The target is a transglycosylase SLT domain-containing protein from Prevotellaceae.

Target sequence: MRIFRSTIIAILMIFIPQFVEAADTEAANSGFNWTPVLNAIIQVESKGNARAVNGPHVGILQISPILVSECNRILRKRGKKKRFSLSDRFSPSKSREMFLLIQSVYNPGNNVERAIRLWNGGVRYSIRKTQGYFNKVMSFL

Starting minibinder sequence: MKLKLSEKEKKQFEEIFKNAKTREEFEKAYDKALELADELFEDDDILYREAKQELMKYYYAFLKSQ

Predicted structure:
């Protein structure tokens, strides 16, 4: 039996090797636990303030309108009816959903360094221009 | 092939924002504009991208006007 999980010994979760029951194989197959990276990015972006507003950037992950529209483009191409609204950026859970959706398209290998630089510098990020941000996020991991 | 938004399409987007004066009103209008872009450009990623860029210009202009 393998543990599919996260942390510390206080949890009675048993790690399951790459897979859990096949209730939703797409979600189960992603497998990667983004929570530590997400929390580090959130700390840098907003210090966890779900009401943060800085110009076009809103919420715990400081999401722009262009990112919302990109999420909606991805959902449309996948045949989904679901759409995010700009106000969803104030929801921590919806913001995390948008983060995961972006990773699923632009970072299918679940690379942590790419996830961090991508969030700051976009799909075509510059390593040099994202270095300060990357170092700061890594300091919270 | 069509690579840019038509003047009619630009007018449709502009009309959505015409009465939006507060940030809350503007962002609700932006959501409506995204719905319209979805309907108009369902099968056209090029024009959907053009719509996103046009809407973001409106967003920055709104922020500057505040």
């Amino acid at each position: 039996m393998r543990i599919f999980r996260s942390t510390i010994i206080a949890i009675l979760m048993i790690f399951i090797p790459q897979f859990v029951e096949a209730a939703d194989t797409e979600a189960a197959n992603s497998g990667f636990n983004w929570t530590p990276v997400l929390n580090a990015i959130i700390q840098v972006e907003s210090k966890g303030n779900a009401r943060a507003v800085n110009g076009p950037h809103v919420g715990i992950l400081q999401i722009s309108p262009i990112l919302v529209s990109e999420c909606n483009r991805i959902l449309r191409k996948r045949g989904k009816k679901k759409r995010f609204s700009l106000s969803d950026r104030f929801s921590p859970s919806k913001s995390r959903e948008m983060f995961l959706l972006i990773q699923s398209v632009y970072n299918p290998g679940n690379n942590v360094e790419r996830a961090i630089r991508l969030w700051n510098g976009g799909v075509r990020y510059s390593i040099r221009k994202t270095q300060g941000y990357f170092n700061k996020v890594m300091s919270f991991l | 092939m069509k690579l840019k938004l038509s003047e009619k399409e630009k007018k449709q987007f502009e009309e959505i924002f015409k009465n939006a004066k507060t940030r809350e009103e503007f962002e609700k209008a932006y959501d409506k504009a995204l719905e319209l872009a979805d309907e108009l450009f369902e099968d056209d990623d090029i024009l959907y991208r053009e719509a996103k860029q046009e809407l973001m210009k409106y967003y920055y202009a709104f922020l500057k006007s505040q």

All structures and binding effects described here are computed predictions, and none is a laboratory measurement.

Round 1 makes two substitutions in helix 2 of the binder, L34M and D38E, and the result is predicted to bind far better. L34 rests against target S69, which the methionine only grazes. D38 forms salt bridges with target R76 and R83, whereas the longer glutamate lies against both arginines and bridges only to R83. The binder also shifts on the target. These contacts do not readily explain so large a gain, and neither substitution can be credited alone. The variant becomes the parent sequence, the design on which new substitutions are made and against which they are judged.

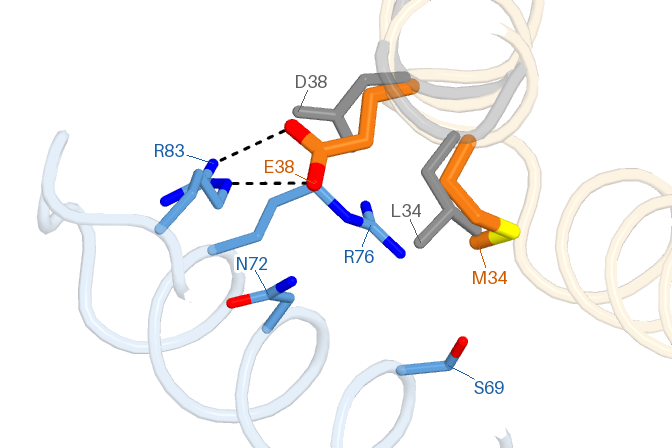
L34M and D38E near target S69, R76 and R83, with the old binder laid onto the new pose; old side chains are gray, new ones orange and target residues blue. Dashes in these pictures mark polar contacts in a single prediction; the text counts only contacts that most of the models share.

Round 2 combines E38D, E42Y and L63E, and is predicted to bind far worse. In the parent sequence, E38 pairs with target R83, the backbone of loop residue E42 hydrogen-bonds to target R76, and L63 in helix 3 covers target G55 and P56. The variant cannot be placed reliably, so its contacts are unknown. Putting a charge against the nonpolar proline ring is one plausible cost. All three substitutions are discarded.

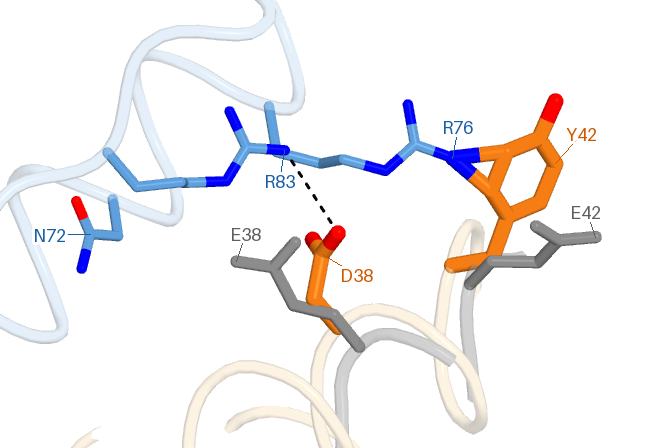
E38D and E42Y beside target N72, R76 and R83.

In round 3, helix 3 receives D45H and M56I, and the design is predicted to bind much worse. D45 forms salt bridges with target R76 and K77, while the mostly neutral histidine finds no lasting partner. M56 touches target P65 and I66, but the branched isoleucine reaches only I66. Binder Y48 and K52 also lose contacts, although Y59 gains one with target L86. Lost charge pairing and reduced packing could both contribute, and the parent sequence stays.

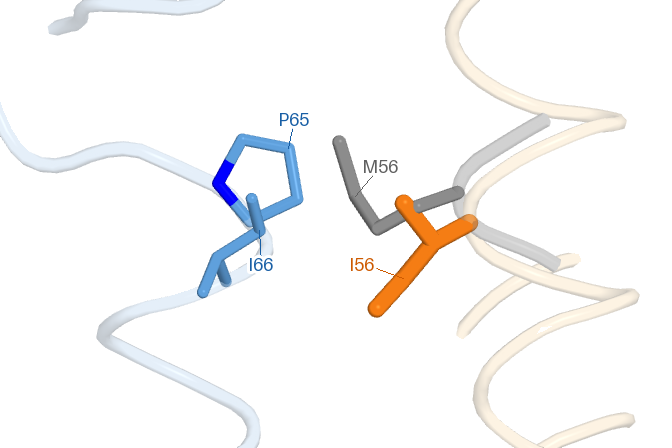
M56I with target P65 and I66.

Round 4 brings together M34L, Q53F and Y60F, giving a variant predicted to bind far worse. Beforehand, M34 brushes target S69, and in helix 3, Q53 lies against target F15 and Y60 against target I11 and P56. Afterward, no dependable arrangement of the complex emerges, so the damage cannot be traced to any one position. None of the three is kept.

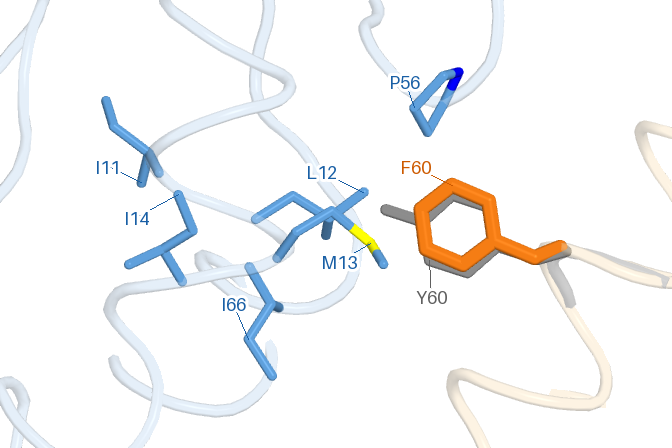
Y60F among target I11, I14, P56 and I66.

Round 5 tests R23K alone, which is predicted to bind far worse. R23, in helix 2, hydrogen-bonds to the backbone of target G55, despite sitting near the like charge of target R89. With lysine, the binder's position becomes uncertain. Since both side chains are positive, the likely difference is arginine's longer reach and its flat guanidinium group, which is well suited to donating hydrogen bonds to a backbone carbonyl. R23 is retained.

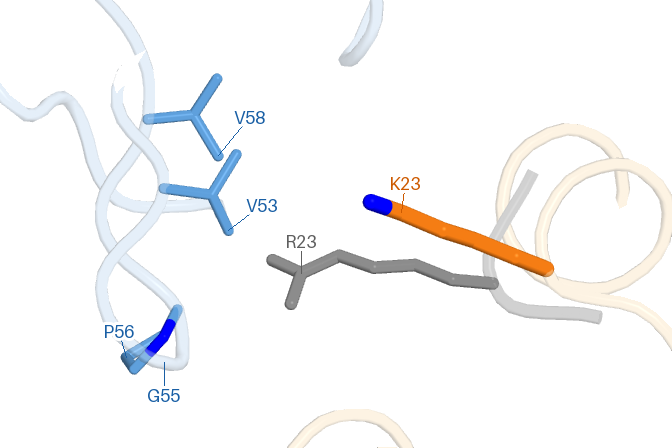
R23K next to target V53, G55, P56 and V58.

With K52Q in round 6, the design is predicted to bind better. K52, in helix 3, leans on target S69 and forms a salt bridge with E70, but also lies close to the target's positive R73. Glutamine hydrogen-bonds to both S69 and E70 and touches target I66. The binder shifts, bringing M34 against target S69, D45 into a salt bridge with target R73, and Y48 into a hydrogen bond with the S69 backbone. A neutral amide of this length seems to suit a patch of mixed charge. K52Q enters the parent sequence.

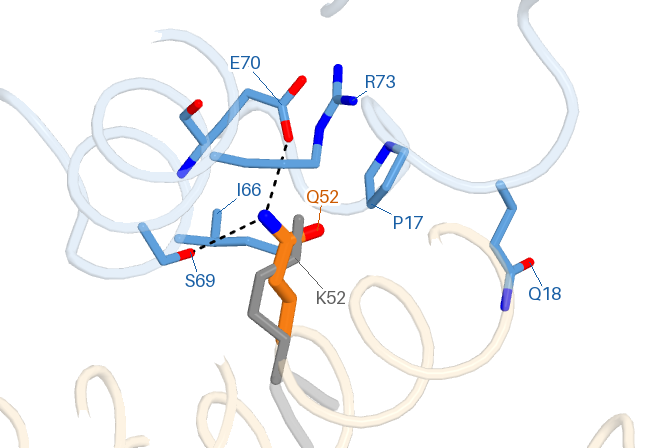
K52Q with target I66, S69, E70 and R73.

Round 7 introduces E27Q, D45K and Y60F, and the combination is predicted to bind much worse. In the parent sequence, E27 of helix 2 contacts target L86 and pairs with R89, D45 pairs with target R73 and K77, and Y60 rests on target P56. The variant has no trustworthy placement. Electrostatics is a reasonable suspect, because one acid facing positive target residues is neutralized and another is reversed in charge. The set is dropped.

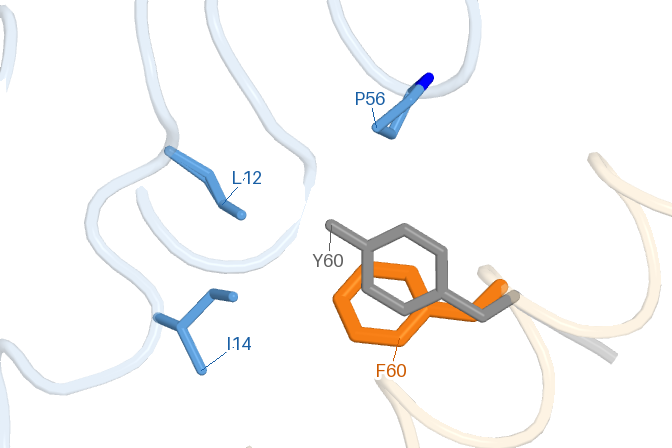
Y60F near target L12, I14 and P56, with the variant laid onto the earlier design's pose.

Round 8 makes L3Y, E42P and Y60L, and this design is predicted to bind better. Binder position 3, in a loop, has no persistent target contact with either side chain. P42 keeps the backbone hydrogen bond to target R76, and L60 sits on target P56 as the tyrosine does. The contacts therefore leave the gain unexplained. Proline may stiffen the loop between helices 2 and 3, but its effect is not isolated. All three substitutions pass into the parent sequence.

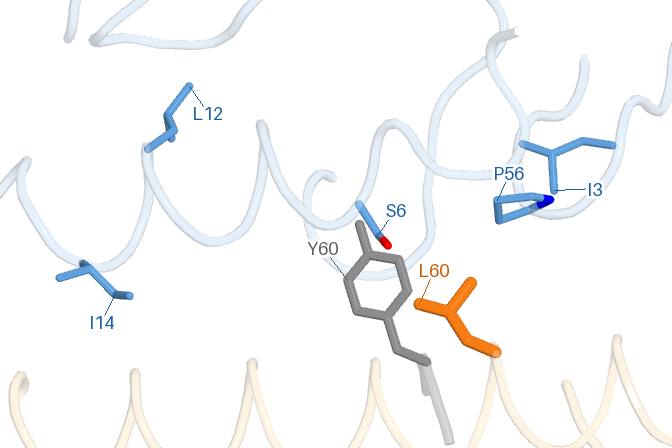
Y60L with target L12, I14 and P56.

The substitution in round 9 is E38Q, and the variant is predicted to bind worse. Glutamine stays against target R76 and adds a hydrogen bond to the backbone of target N72, but gives up the salt bridge to R83. Nearby, binder D43 gains a salt bridge to R76, while D45 loses its own, along with its packing against target K77. As the amide and the acid are almost the same size, the negative charge appears to matter beside these arginines. E38 stays.

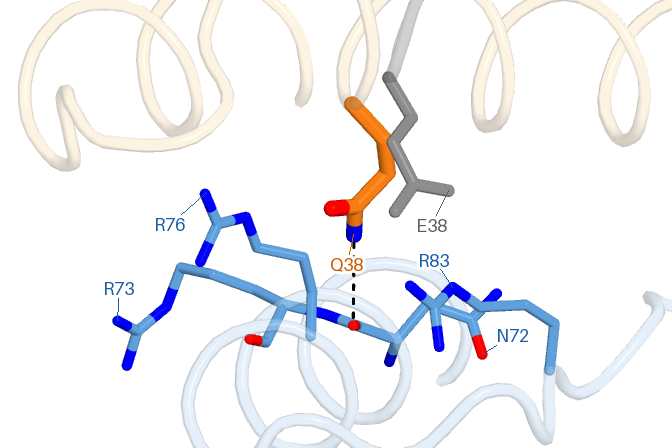
E38Q among target N72, R73, R76 and R83.

Round 10 tries Y48I, which is predicted to bind far worse. From helix 3, the tyrosine lies along target R73 and hydrogen-bonds to the backbone of target S69. Isoleucine does neither and touches target R76 instead. Binder D31 and Q52 pick up some packing, but M34 leaves target V68, and the hydrogen bonds from binder R49 to target Y106 and from Q52 to target E70 disappear. The long, hydroxyl-tipped ring probably helps seat this whole region, and Y48 is kept.

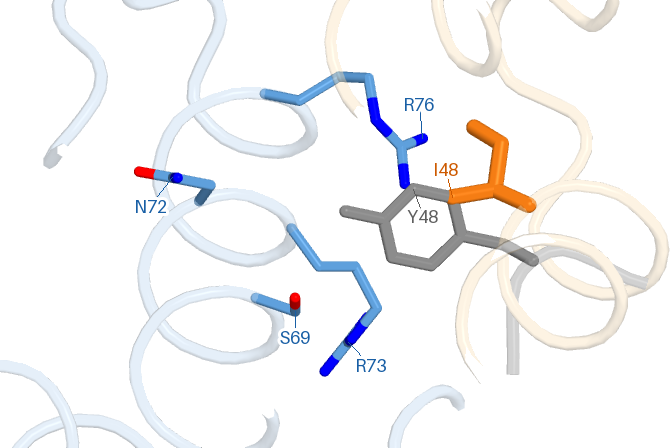
Y48I beside target S69, N72, R73 and R76.

E27F, D31Y and Q52T arrive together in round 11, and the design is predicted to bind much worse. They replace the side chains that form a salt bridge to target R89 (E27), a hydrogen bond to the target L86 backbone (D31), and hydrogen bonds to target S69 and E70 (Q52). No reliable complex is obtained. Two bulky rings and a short threonine presumably cannot reproduce these polar contacts, though their separate costs are unknown. The parent sequence is unchanged.

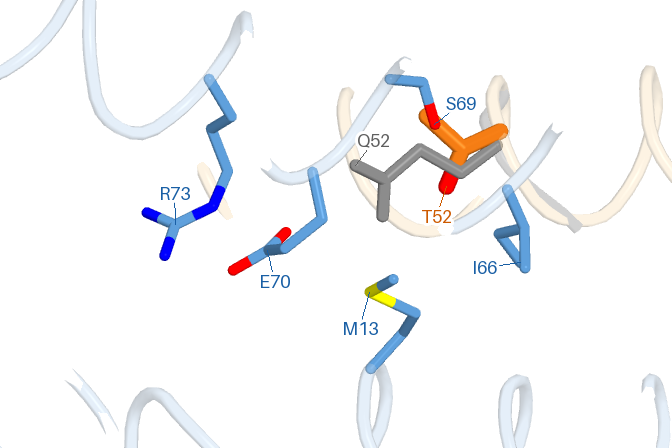
Q52T near target I66, S69, E70 and R73, with the variant superimposed on the earlier design's pose.

Round 12 makes Y30F, and the variant is predicted to bind about as well as the parent sequence. At this helix 2 position, either ring nestles against target P65 and L86. That suggests the nonpolar ring does the work and the hydroxyl adds little. With no gain, Y30 remains.

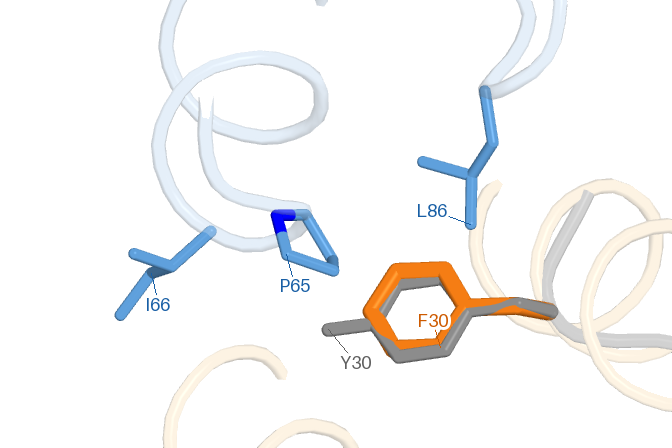
Y30F with target P65, I66 and L86.

Round 13 pairs E27R with Y30K, and is predicted to bind far worse. The substitutions remove the acid that pairs with target R89 and the ring that covers target P65 and L86, and the binder no longer settles into a credible position. Repulsion from R89 and a charge on a hydrophobic patch are both plausible causes. Neither substitution is carried forward.

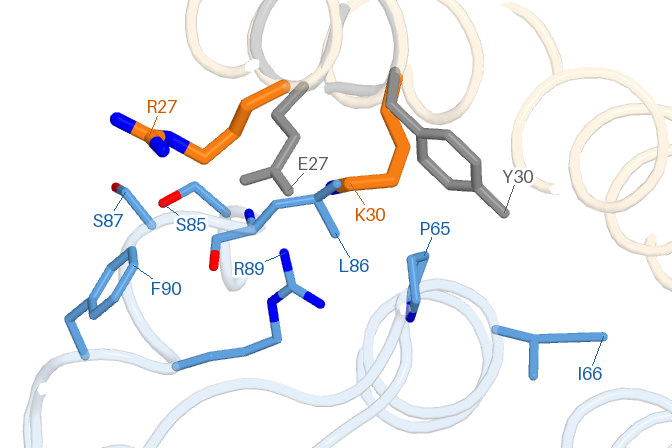
E27R and Y30K near target P65, L86 and R89, with the variant overlaid on the earlier design's pose.

In round 14, D31I gives a design predicted to bind far worse. D31, in helix 2, sits against target S85 and hydrogen-bonds to the backbone of L86. Isoleucine touches L86, but its side chain cannot make that bond. Binder Y59 gains a hydrogen bond to target R89, while M34 loses target V68, and D45 loses its bridge to target R76 and its packing on K77. The short acid may act as an anchor that hydrophobic contact cannot replace, and it is retained.

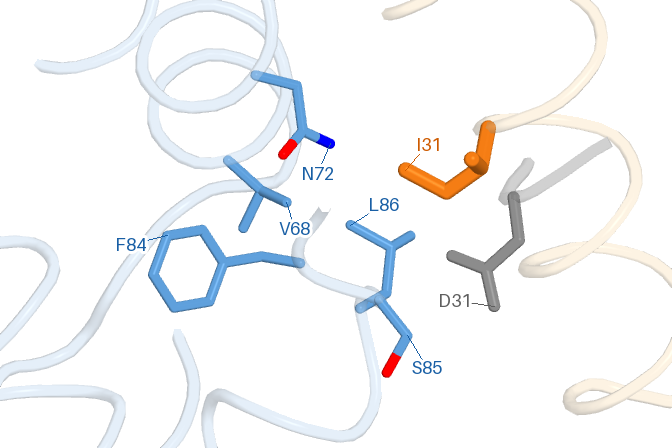
D31I next to target V68, F84, S85 and L86.

Round 15 tests Q53L, which is predicted to bind about the same. The glutamine only skims target M13, I14 and I66, and the leucine similarly skims target L12 and I66. Binder R49 loses its packing on target R73 and its hydrogen bond to target Y106 at no evident net cost. Position 53 appears peripheral in this parent sequence, which keeps its glutamine.

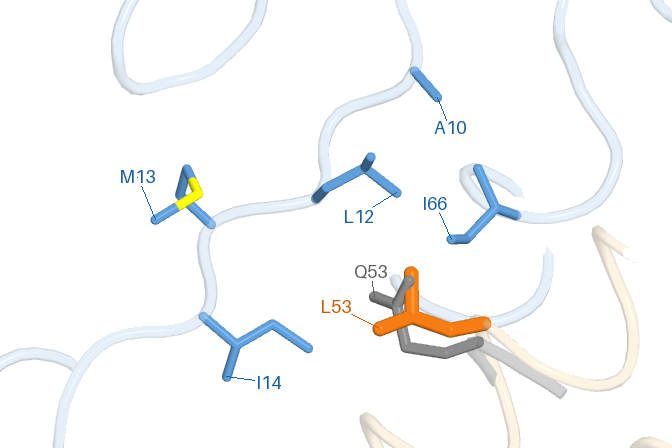
Q53L among target L12, M13, I14 and I66.

Round 16 applies M34L and E38D, restoring both starting residues, and predicted binding is essentially unchanged. Leucine keeps the contact with target S69 but not V68. Aspartate forms salt bridges with target R76 and R83, where glutamate lies against the first and pairs with the second. The pair that matters so much in round 1 thus makes little difference here, perhaps because the substitutions adopted since then hold the binder in place by other means. M34 and E38 stay.

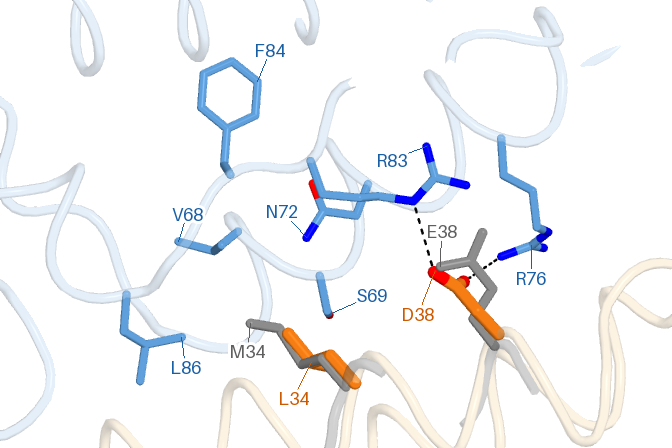
M34L and E38D with target V68, S69, R76 and R83.

Round 17 places Y48H and Y59D in helix 3, and the variant is predicted to bind much worse. In the parent sequence, Y48 engages target S69 and R73, and Y59 lies across target P56 and P65. The variant's placement is too uncertain to assign contacts. Histidine may fall short of the S69 backbone, and aspartate offers little nonpolar surface to the prolines, so either could be responsible. Both are rejected.

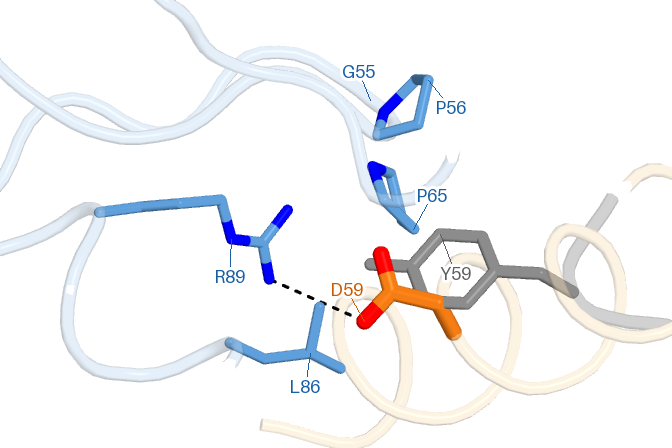
Y59D beside target G55, P56, P65, L86 and R89.

The best design is the parent sequence established in round 8. It carries L3Y, L34M, D38E, E42P, K52Q and Y60L, and is predicted to bind far better than the starting minibinder.

Final sequence: MKYKLSEKEKKQFEEIFKNAKTREEFEKAYDKAMELAEELFPDDDILYREAQQELMKYYLAFLKSQ

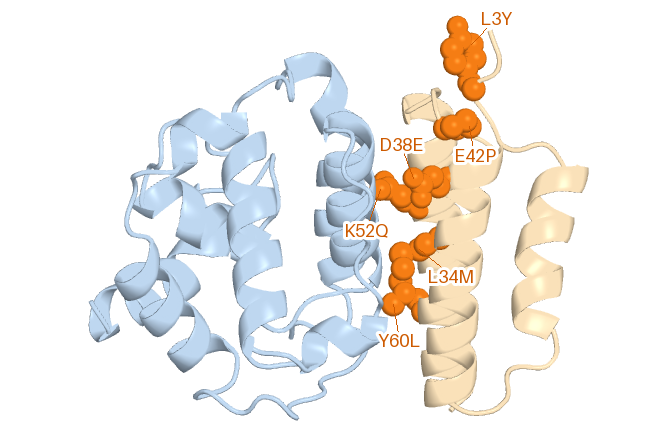
The whole final complex, with the target pale blue, the binder pale orange and the side chains that differ from the start shown as orange spheres.

Against this target, the predictions favor acids opposite the positive residues: binder D45 facing target R73, R76 and K77, an acid at binder position 38 facing target R83, and binder E27 facing target R89. The evidence for positions 27 and 45 comes only from combined substitutions. Single substitutions give clearer support to binder R23, D31 and Y48, each of which hydrogen-bonds to the target backbone. Where target E70 and R73 bring opposite charges together, glutamine is preferred to lysine at binder position 52.

The favored design also covers target P56, P65, I66 and L86 with aromatic or aliphatic side chains at binder positions 30, 56, 59, 60 and 63. There is room for phenylalanine at 30, for leucine at 53 and, in the final design, for leucine at 34 together with aspartate at 38. The predictions argue against neutralizing or reversing the salt-bridging acids, placing charges on the nonpolar patch, and replacing the side chains that bond to the target backbone, even by a step as small as arginine to lysine.